Nanobody variants against a YciI family protein

The target is a YciI family protein from Actinomycetes: MRYLILLKSDGDFGMPPTELFTAIGELGAEAVAAGVFVETGGLAPLDGSTLVTLAGGEITVSSEFEQSPAETVAAYTIYDVESVEEVVAWTERFFEVHRKHWPVWSGKAEIRQIFNGM

The starting nanobody, numbered sequentially along its chain: QVQLVESGGGLVQAGGSLRLSCAASGNIFGLKSMGWYRQTPGSQRELVATIRAAGGKFAGNTNYVDSVKGRFTISGDNAKNTVYLQMSSLKPEDTAVYYCNLKKAEIYMVGPEEYWGQGTQVTVSS

In silico complex, binder last:
């Protein structure tokens, strides 16, 4: 089963510590070795991003967003696992390395199943 | 950080074959692709071949520059995090330094998204 993990930062915490990147990389290598990793990517801030809307038969293009920073997705990861409990366990470990190496950081991970993702 | 080590270059006669290897070590989490570029003195690096990765594995989505299609084959060994460039029917114009390239995604969009090897010389004598 494939799950999409949407990482949301609660605010602007500045530059991540080097030790955090090392720990994330080590955790990611474990996920690859376990055969559960599919893909990850960081996302640009909404500032400088594009919104395309279809409403009332009209298509509009804008750079203006109403989304709060805390609800803005900063990164995504896709896992292919046997259960949602496995994704939760990987996500808990991901937050544990943040707690250890970047204790001022706070955020949330929204975990959504991808249906028919082959 | 990622390190790339190329090997397998050398001198070969026109019509001959070589196999280049590039071993990736370090943190390859977020790996998107690996590939080969080549460069002659006074020119910019030219893409030669790429192989895409999905789930930390080389998935067989390959791309080649037109001048090497049918002669060069890129492949990957997932157990060794290594890519190969099998070069056959080599021509004098294939003479260049061949560079391994690795592209990866990062969650916080900091640090390098692209890594290069030191290069390996391929010389094709006429």
């Amino acid at each position: 089963m494939r799950y999409l993990i949407l990482l949301k930062s609660d605010g602007d915490f500045g530059m991540p510590p080097t030790e955090l990147f090392t720990a994330i990389g080590e955790l990611g290598a474990e996920a690859v070795a376990a055969g559960v990793f599919v893909e990850t990517g960081g996302l640009a801030p909404l500032d400088g991003s594009t919104l395309v809307t279809l409403a009332g038969g009209e298509i509009t293009v804008s750079s203006e967003f109403e989304q709060s920073p805390a609800e803005t997705v900063a990164a995504y990861t896709i896992y292919d696992v046997e259960s949602v409990e496995e994704v939760v366990a990987w996500t808990e470990r991901f937050f544990e390395v943040h707690r250890k190496h970047w204790p001022v950081w706070s955020g949330k991970a929204e975990i959504r199943q991808i249906f028919n993702g082959m | 950080q990622v390190q790339l080590v190329e090997s397998g270059g050398g001198l070969v006669q026109a019509g001959g074959s070589l196999r280049l290897s590039c071993a990736a070590s370090g943190n390859i989490f977020g790996l998107k692709s690996m590939g080969w570029y080549r460069q002659t003195p006074g020119s910019q690096r030219e893409l030669v071949a790429t192989i895409r990765a999905a789930g930390g594995k080389f998935a067989g989505n390959t791309n080649y520059v037109d001048s090497v299609k049918g002669r060069f084959t890129i492949s990957g060994d997932n157990a060794k995090n290594t890519v190969y460039l099998q070069m056959s029917s080599l021509k004098p114009e294939d003479t260049a330094v061949y560079y391994c390239n690795l592209k990866k995604a990062e969650i916080y969009m900091v640090g390098p998204e692209e890594y290069w090897g030191q290069g390996t010389q391929v010389t094709v004598s006429s």

All structures and binding effects here are predicted by computation, and none is measured.

1. Problem: With the starting nanobody as the parent, what does p.Gly30Asp + p.Gly55Asn + p.Gly56Phe do? Solution: It is predicted to be harmful, and the variant cannot be placed reliably on the target. In the parent, binder Gly30 (CDR1) and Gly56 (CDR2) only graze the target, while Gly55 (CDR2) forms a backbone hydrogen bond with target strand residue Val38. Replacing three glycines may restrict the shapes these loops can adopt.

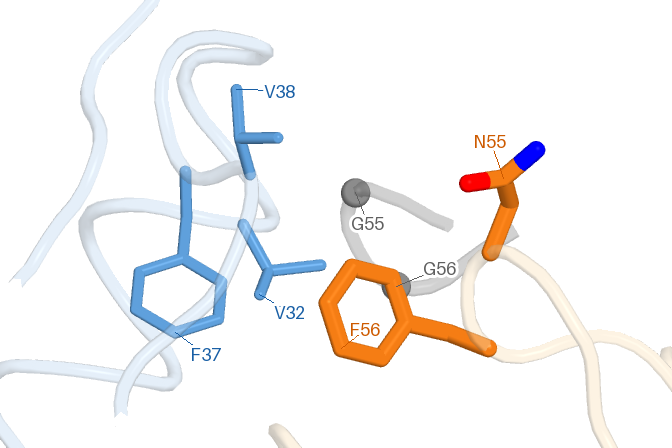
Binder p.Gly55Asn + p.Gly56Phe near target Val32, Phe37 and Val38, with old side chains gray, new ones orange and target residues blue. Only one of the repeated predictions is pictured each time, with dashes for its possible hydrogen bonds; a bond that most other predictions lack is treated as absent in the text.

2. Problem: How does p.Gly30Ala + p.Tyr108Asn compare with the parent? Solution: Predicted binding is reduced, and the binding position is uncertain. The parent's Tyr108, in CDR3, lies against target Leu7, Pro16, Phe21, His98 and Trp102 and hydrogen-bonds to His98. Small, polar asparagine probably cannot fill this largely hydrophobic pocket, though the second mutation may contribute.

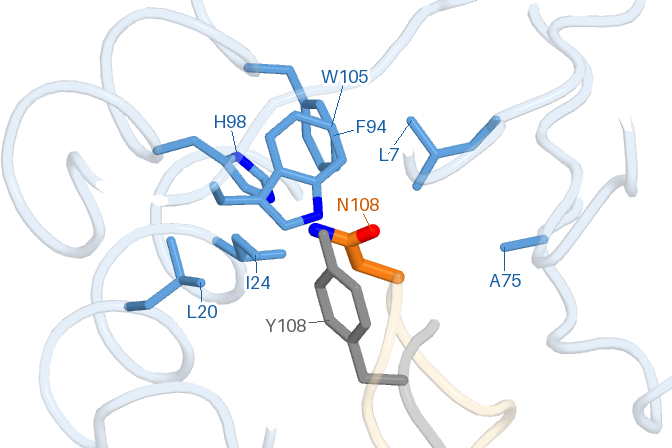
Binder p.Tyr108Asn with target Leu7, Phe94, His98 and Trp105.

3. Problem: What follows from p.Gly55Tyr + p.Ala105Asp + p.Met109Pro? Solution: The variant is predicted to bind more weakly, with no dependable pose. In the parent's CDR3, Ala105 rests on target Thr40, and Met109 on target Gly42, Leu43 and Ala44. Aspartate brings charge to a close contact, proline shortens the reach at 109, and tyrosine may crowd the backbone bond at 55.

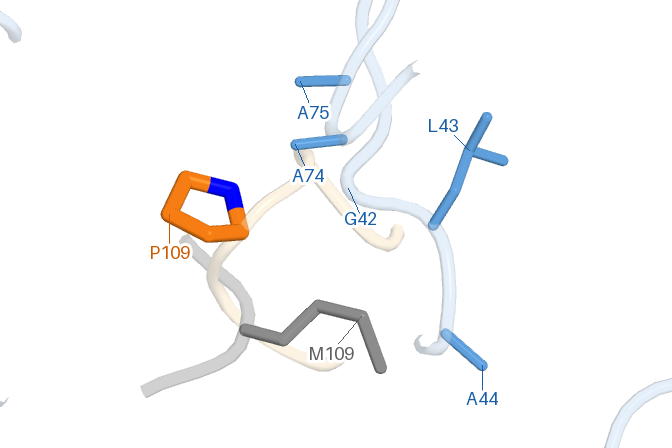
Binder p.Met109Pro, overlaid on the parent's pose, near target Gly42, Leu43 and Ala44.

4. Problem: What is the effect of p.Phe29Arg + p.Ala105Gln? Solution: The pair is predicted to be damaging and leaves the docking unresolved. The parent's Phe29, in CDR1, covers target Gly28, Phe37 and Thr40. A helix glycine such as target Gly28 exposes a flat patch, which plausibly suits a ring better than charged arginine. Glutamine also adds bulk where binder Ala105 meets target Thr40.

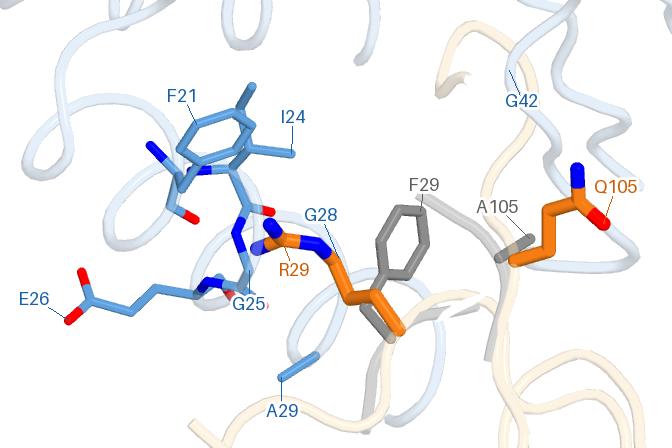
Binder p.Phe29Arg + p.Ala105Gln, overlaid on the parent's pose, near target Ile24, Gly25, Gly28 and Gly42.

5. Problem: How does p.Phe29Met + p.Ala54Leu + p.Gly56Ile fare? Solution: It is predicted to weaken binding, and no trustworthy pose emerges. Methionine keeps binder position 29 hydrophobic but lacks the ring. The other mutations enlarge CDR2 residues that only brush the target, Ala54 at Val38 and Gly56 at Val32 and Phe37. Added hydrophobic bulk does not appear sufficient for a fit.

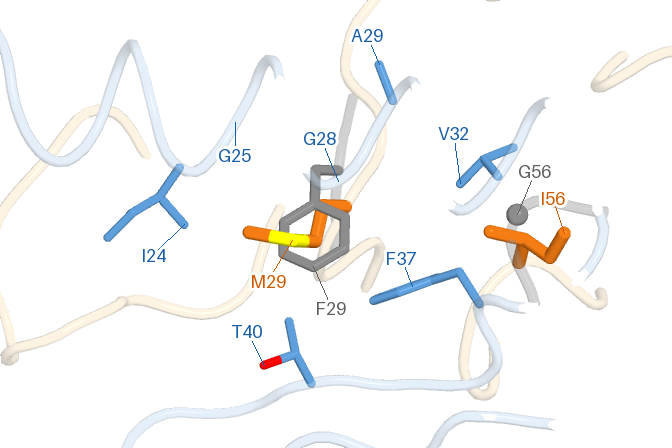
Binder p.Phe29Met + p.Gly56Ile near target Gly28, Val32, Phe37 and Thr40.

6. Problem: What happens with p.Gly55Val + p.Met109Trp? Solution: Predicted binding is reduced, with the placement in doubt. Branched valine could distort the binder backbone that bonds to target Val38. Tryptophan may be too bulky where flexible Met109 meets target Gly42, Leu43 and Ala44. Either could account for the result.

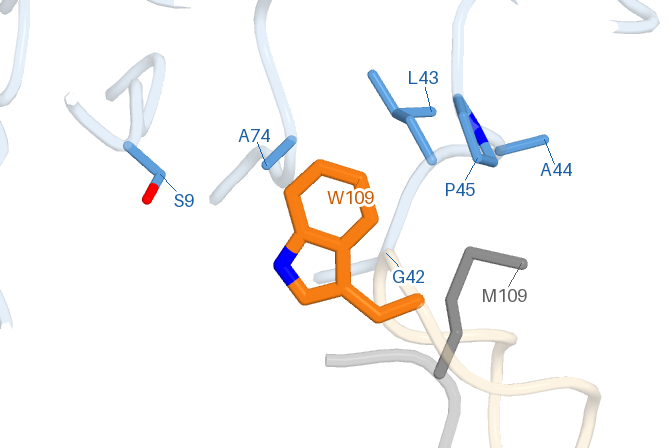
Binder p.Met109Trp, overlaid on the parent's pose, with target Gly42, Leu43, Ala44 and Pro45.

7. Problem: What does p.Asn27Ser + p.Gly30Thr + p.Met109Trp do? Solution: The combination is predicted to be harmful and gives no reliable complex. Tryptophan at 109 recurs with different partners, which casts suspicion on it without isolating it. In CDR1, serine shortens the Asn27 side chain that rests on target Gly25, and threonine adds bulk near target Phe37 and Thr40.

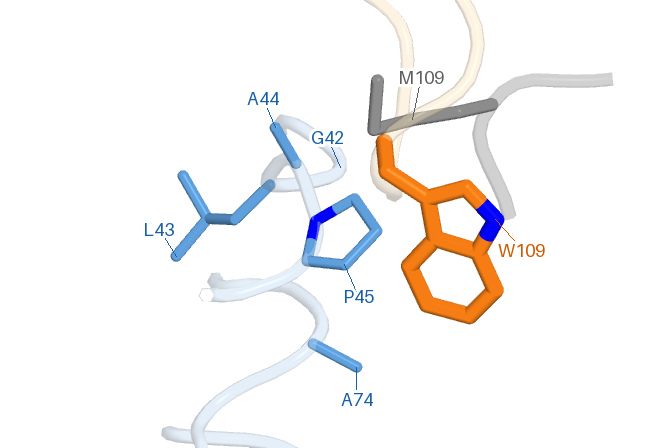
Binder p.Met109Trp, overlaid on the parent's pose, beside target Leu43, Ala44 and Ala74.

8. Problem: How does p.Gly56Ala + p.Tyr108Lys affect binding? Solution: The variant is predicted to bind more weakly, in an uncertain orientation. Alanine adds just a methyl group at a marginal contact. Lysine seems the likelier cause, since it removes the binder's ring and brings a positive charge toward target Leu7, Phe21 and Trp102.

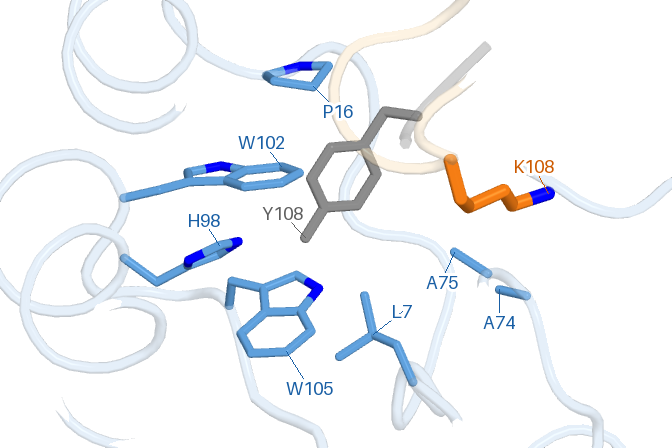
Binder p.Tyr108Lys with target Leu7, Pro16, His98 and Trp102.

9. Problem: What is expected of p.Phe29Asn + p.Ile107Leu + p.Met109Gln? Solution: These mutations are predicted to be damaging, and the model settles on no firm pose. Two hydrophobic binder contacts, at 29 and 109, become polar amides, probably at a cost in packing. Leucine keeps the chemistry of CDR3 Ile107, which touches target Ala75 and Phe94, but changes its branching.

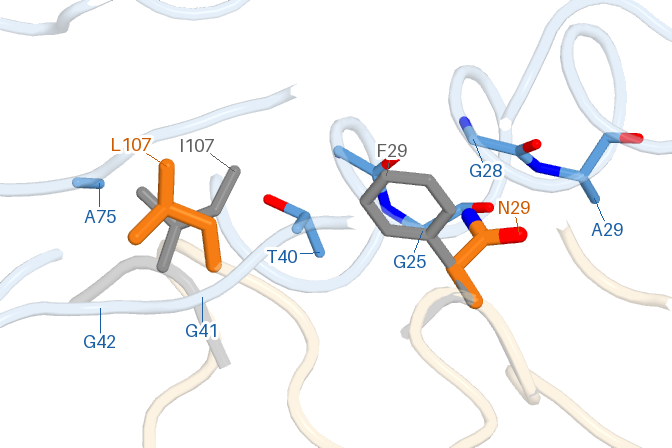
Binder p.Phe29Asn + p.Ile107Leu, overlaid on the parent's pose, near target Ile24, Gly28, Thr40 and Ala75.

10. Problem: How does p.Phe29Tyr + p.Gly56Asp + p.Ile107Thr compare? Solution: It is predicted to weaken binding, leaving the arrangement unclear. All three mutations add polarity near nonpolar target surface: a hydroxyl by Phe37, a charge by Val32 and another hydroxyl by Phe94. Keeping a ring at binder position 29 is not enough in this combination.

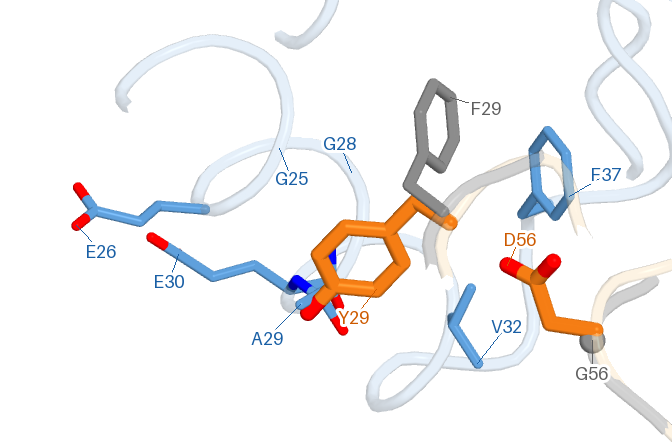
Binder p.Phe29Tyr + p.Gly56Asp, overlaid on the parent's pose, near target Gly28, Val32 and Phe37.

11. Problem: What results from p.Phe29Val + p.Tyr108Ser? Solution: Predicted binding is reduced, without a credible pose, so the starting nanobody remains the parent. Both binder rings give way to small side chains. Valine likely covers less of the patch at target Gly28, and serine probably leaves the pocket by target His98 mostly empty.

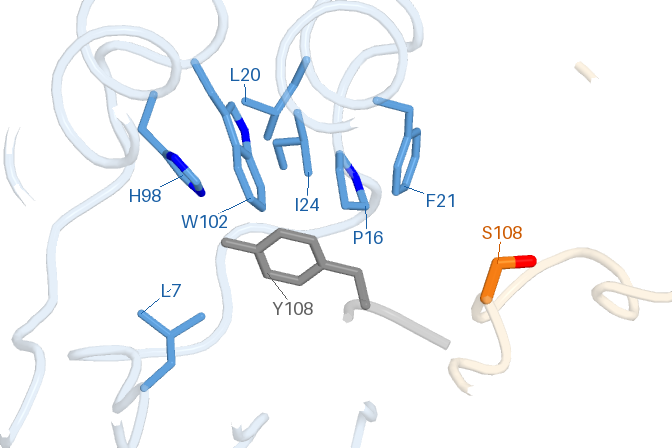
Binder p.Tyr108Ser, overlaid on the parent's pose, with target Leu7, Phe21, His98 and Trp102.

12. Problem: What does p.Glu106Met + p.Tyr108Trp + p.Val110Pro do? Solution: It is predicted to be advantageous and becomes the parent. In CDR3, Glu106 only skims target Phe21 and Gly42, whereas Met106 packs against Phe21 and forms a backbone hydrogen bond with Gly42. Trp108 keeps the tyrosine's contacts, including the bond to target His98, and also reaches target Ala74 and Trp105. Pro110 rests on target Ala44, where Val110 touched target Phe21. Fuller hydrophobic packing plausibly explains the gain, but the three share the credit.

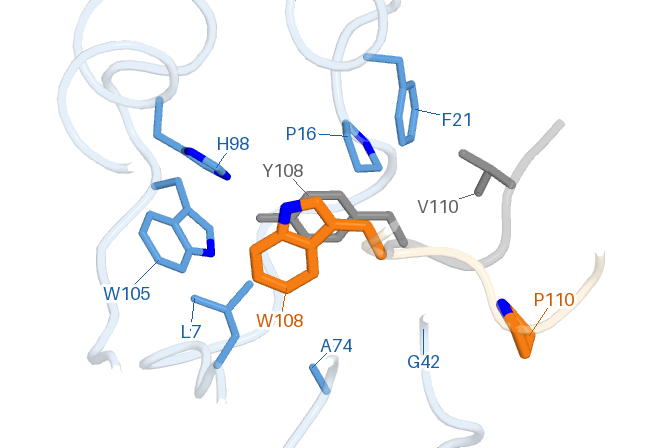
Binder p.Tyr108Trp + p.Val110Pro with target Leu7, Phe21, Ala74, His98 and Trp105.

13. Problem: On this parent, how does p.Asn27Met + p.Phe29Leu + p.Gly55Ala fare? Solution: It is predicted to be very harmful, and the pose becomes unreliable. The parent's Phe29 now spans target Ile24, Gly25, Gly28, Phe37 and Thr40, a surface leucine may cover poorly. Alanine could strain the backbone bond to target Val38, while binder Asn27 has only faint contacts to lose.

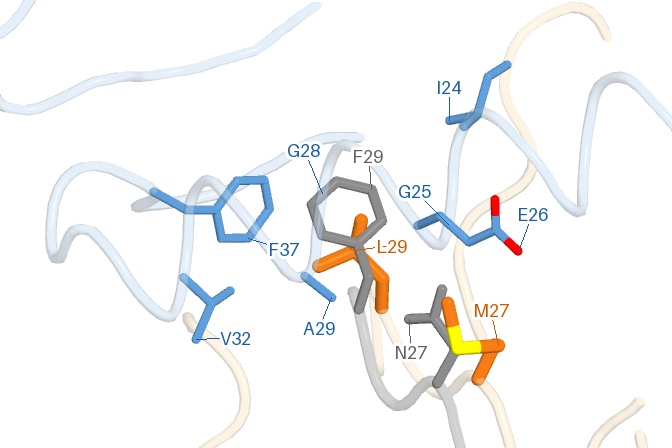
Binder p.Asn27Met + p.Phe29Leu near target Ile24, Gly25, Gly28 and Phe37.

14. Problem: What is the effect of p.Phe29Met + p.Gly56Ser? Solution: The variant is predicted to bind much more weakly, with no convincing placement. Binder Gly56 hardly meets target Val32 and Phe37, so losing the broad contact of the Phe29 ring is the likelier explanation, although serine is not cleared.

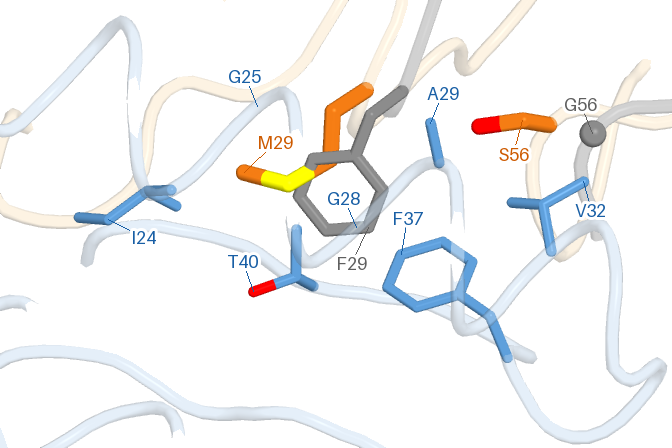
Binder p.Phe29Met + p.Gly56Ser with target Ile24, Gly28, Val32 and Phe37.

15. Problem: What follows from p.Asn27Asp + p.Ile107Pro? Solution: Predicted binding is improved, and this variant takes over as the parent. Like the isoleucine, binder Pro107 contacts target Ile24 and Phe94, but it trades target Ala75 for Thr40. Binder Met106 also gains target Ile24, while Asp27 stays peripheral, brushing target Phe21 and Gly25. Proline may hold CDR3 in a favorable shape, though its effect is not isolated.

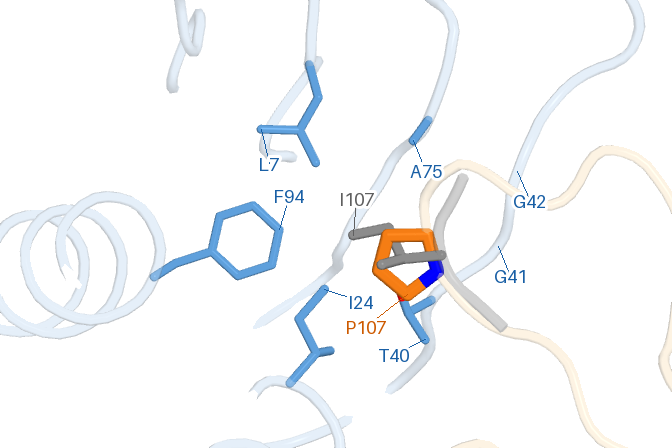
Binder p.Ile107Pro with target Ile24, Thr40, Ala75 and Phe94.

16. Problem: How does p.Gly56Asn + p.Met109Val + p.Glu113Met compare? Solution: It is predicted to strengthen binding and is carried forward as the parent. Binder Asn56 packs against target Val32 and Phe37, which glycine only grazes. Position 109 by now leans on target Phe21, and valine keeps that contact. Neither residue at CDR3 position 113 touches the target steadily. The added packing may help, but the contacts do not explain why asparagine would suit position 56 better than the other replacements.

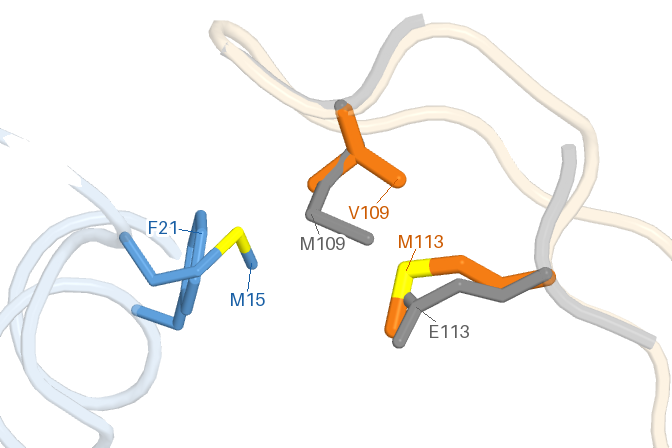
Binder p.Met109Val + p.Glu113Met with target Met15 and Phe21.

17. Problem: What happens with p.Lys32His + p.Ala54Ile + p.Gly111Glu? Solution: Predicted binding is essentially unchanged, and the parent is kept. Binder Lys32, in CDR1, forms a salt bridge with target Glu39 and a hydrogen bond to the backbone of target Thr40, and histidine loses both. Binder Ile54 still only brushes target Val38, and position 111 in CDR3 makes no lasting contact. Binder Pro110 gains packing on target Leu43 and Ala44, which may offset the loss.

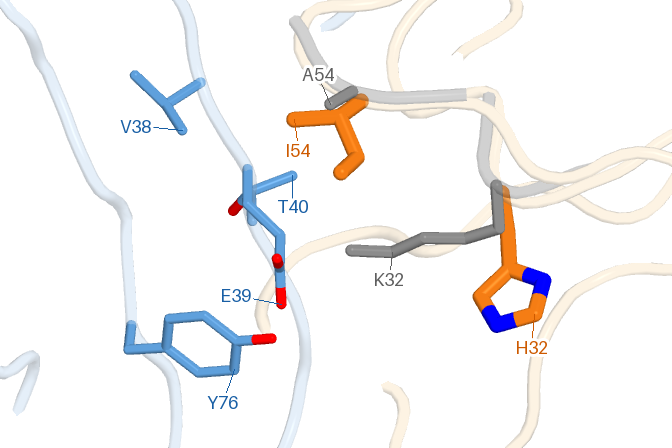
Binder p.Lys32His + p.Ala54Ile with target Val38, Glu39, Thr40 and Tyr76.

The best design is variant 16, which combines the mutations of variants 12, 15 and 16. It is predicted to bind much more tightly than the starting nanobody, with a confidently modelled interface. Its sequence is: QVQLVESGGGLVQAGGSLRLSCAASGDIFGLKSMGWYRQTPGSQRELVATIRAAGNKFAGNTNYVDSVKGRFTISGDNAKNTVYLQMSSLKPEDTAVYYCNLKKAMPWVPGPMEYWGQGTQVTVSS

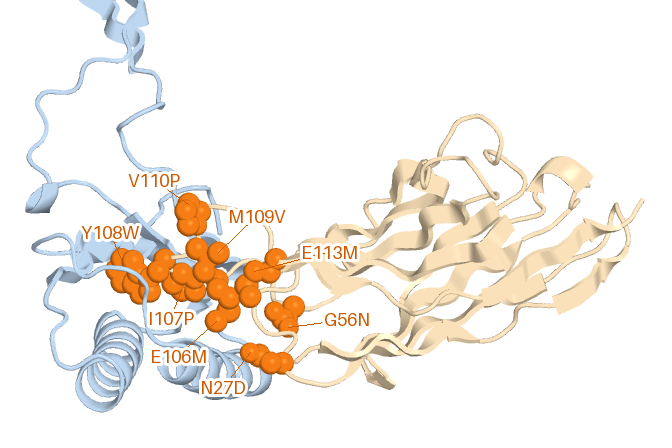
The whole final complex, with the target pale blue, the binder pale orange and side chains that differ from the start as orange spheres.

For this target, the predictions favor two aromatic anchors on the binder. Trp108 fills the pocket formed by target Leu7, Pro16, Ala74, Ala75 and Trp105 and hydrogen-bonds to His98. Phe29 lies across target Ile24, Gly25, Gly28, Phe37 and Thr40. Nonpolar binder residues support them: Met106, Pro107 and Val109 together cover target Phe21, Ile24 and Phe94. Binder Asn56 adds packing on target Val32 and Phe37.

The predictions also favor backbone hydrogen bonds to the target's strand, from binder Gly55 to Val38 and from binder Met106 to Gly42. The salt bridge from binder Lys32 to target Glu39 appears dispensable in the one combination tried. They disfavor small or charged residues at binder position 108, tryptophan at 109, and every tested replacement of Phe29 or Gly55. Because the mutations always come in groups, these preferences for single positions remain inferences.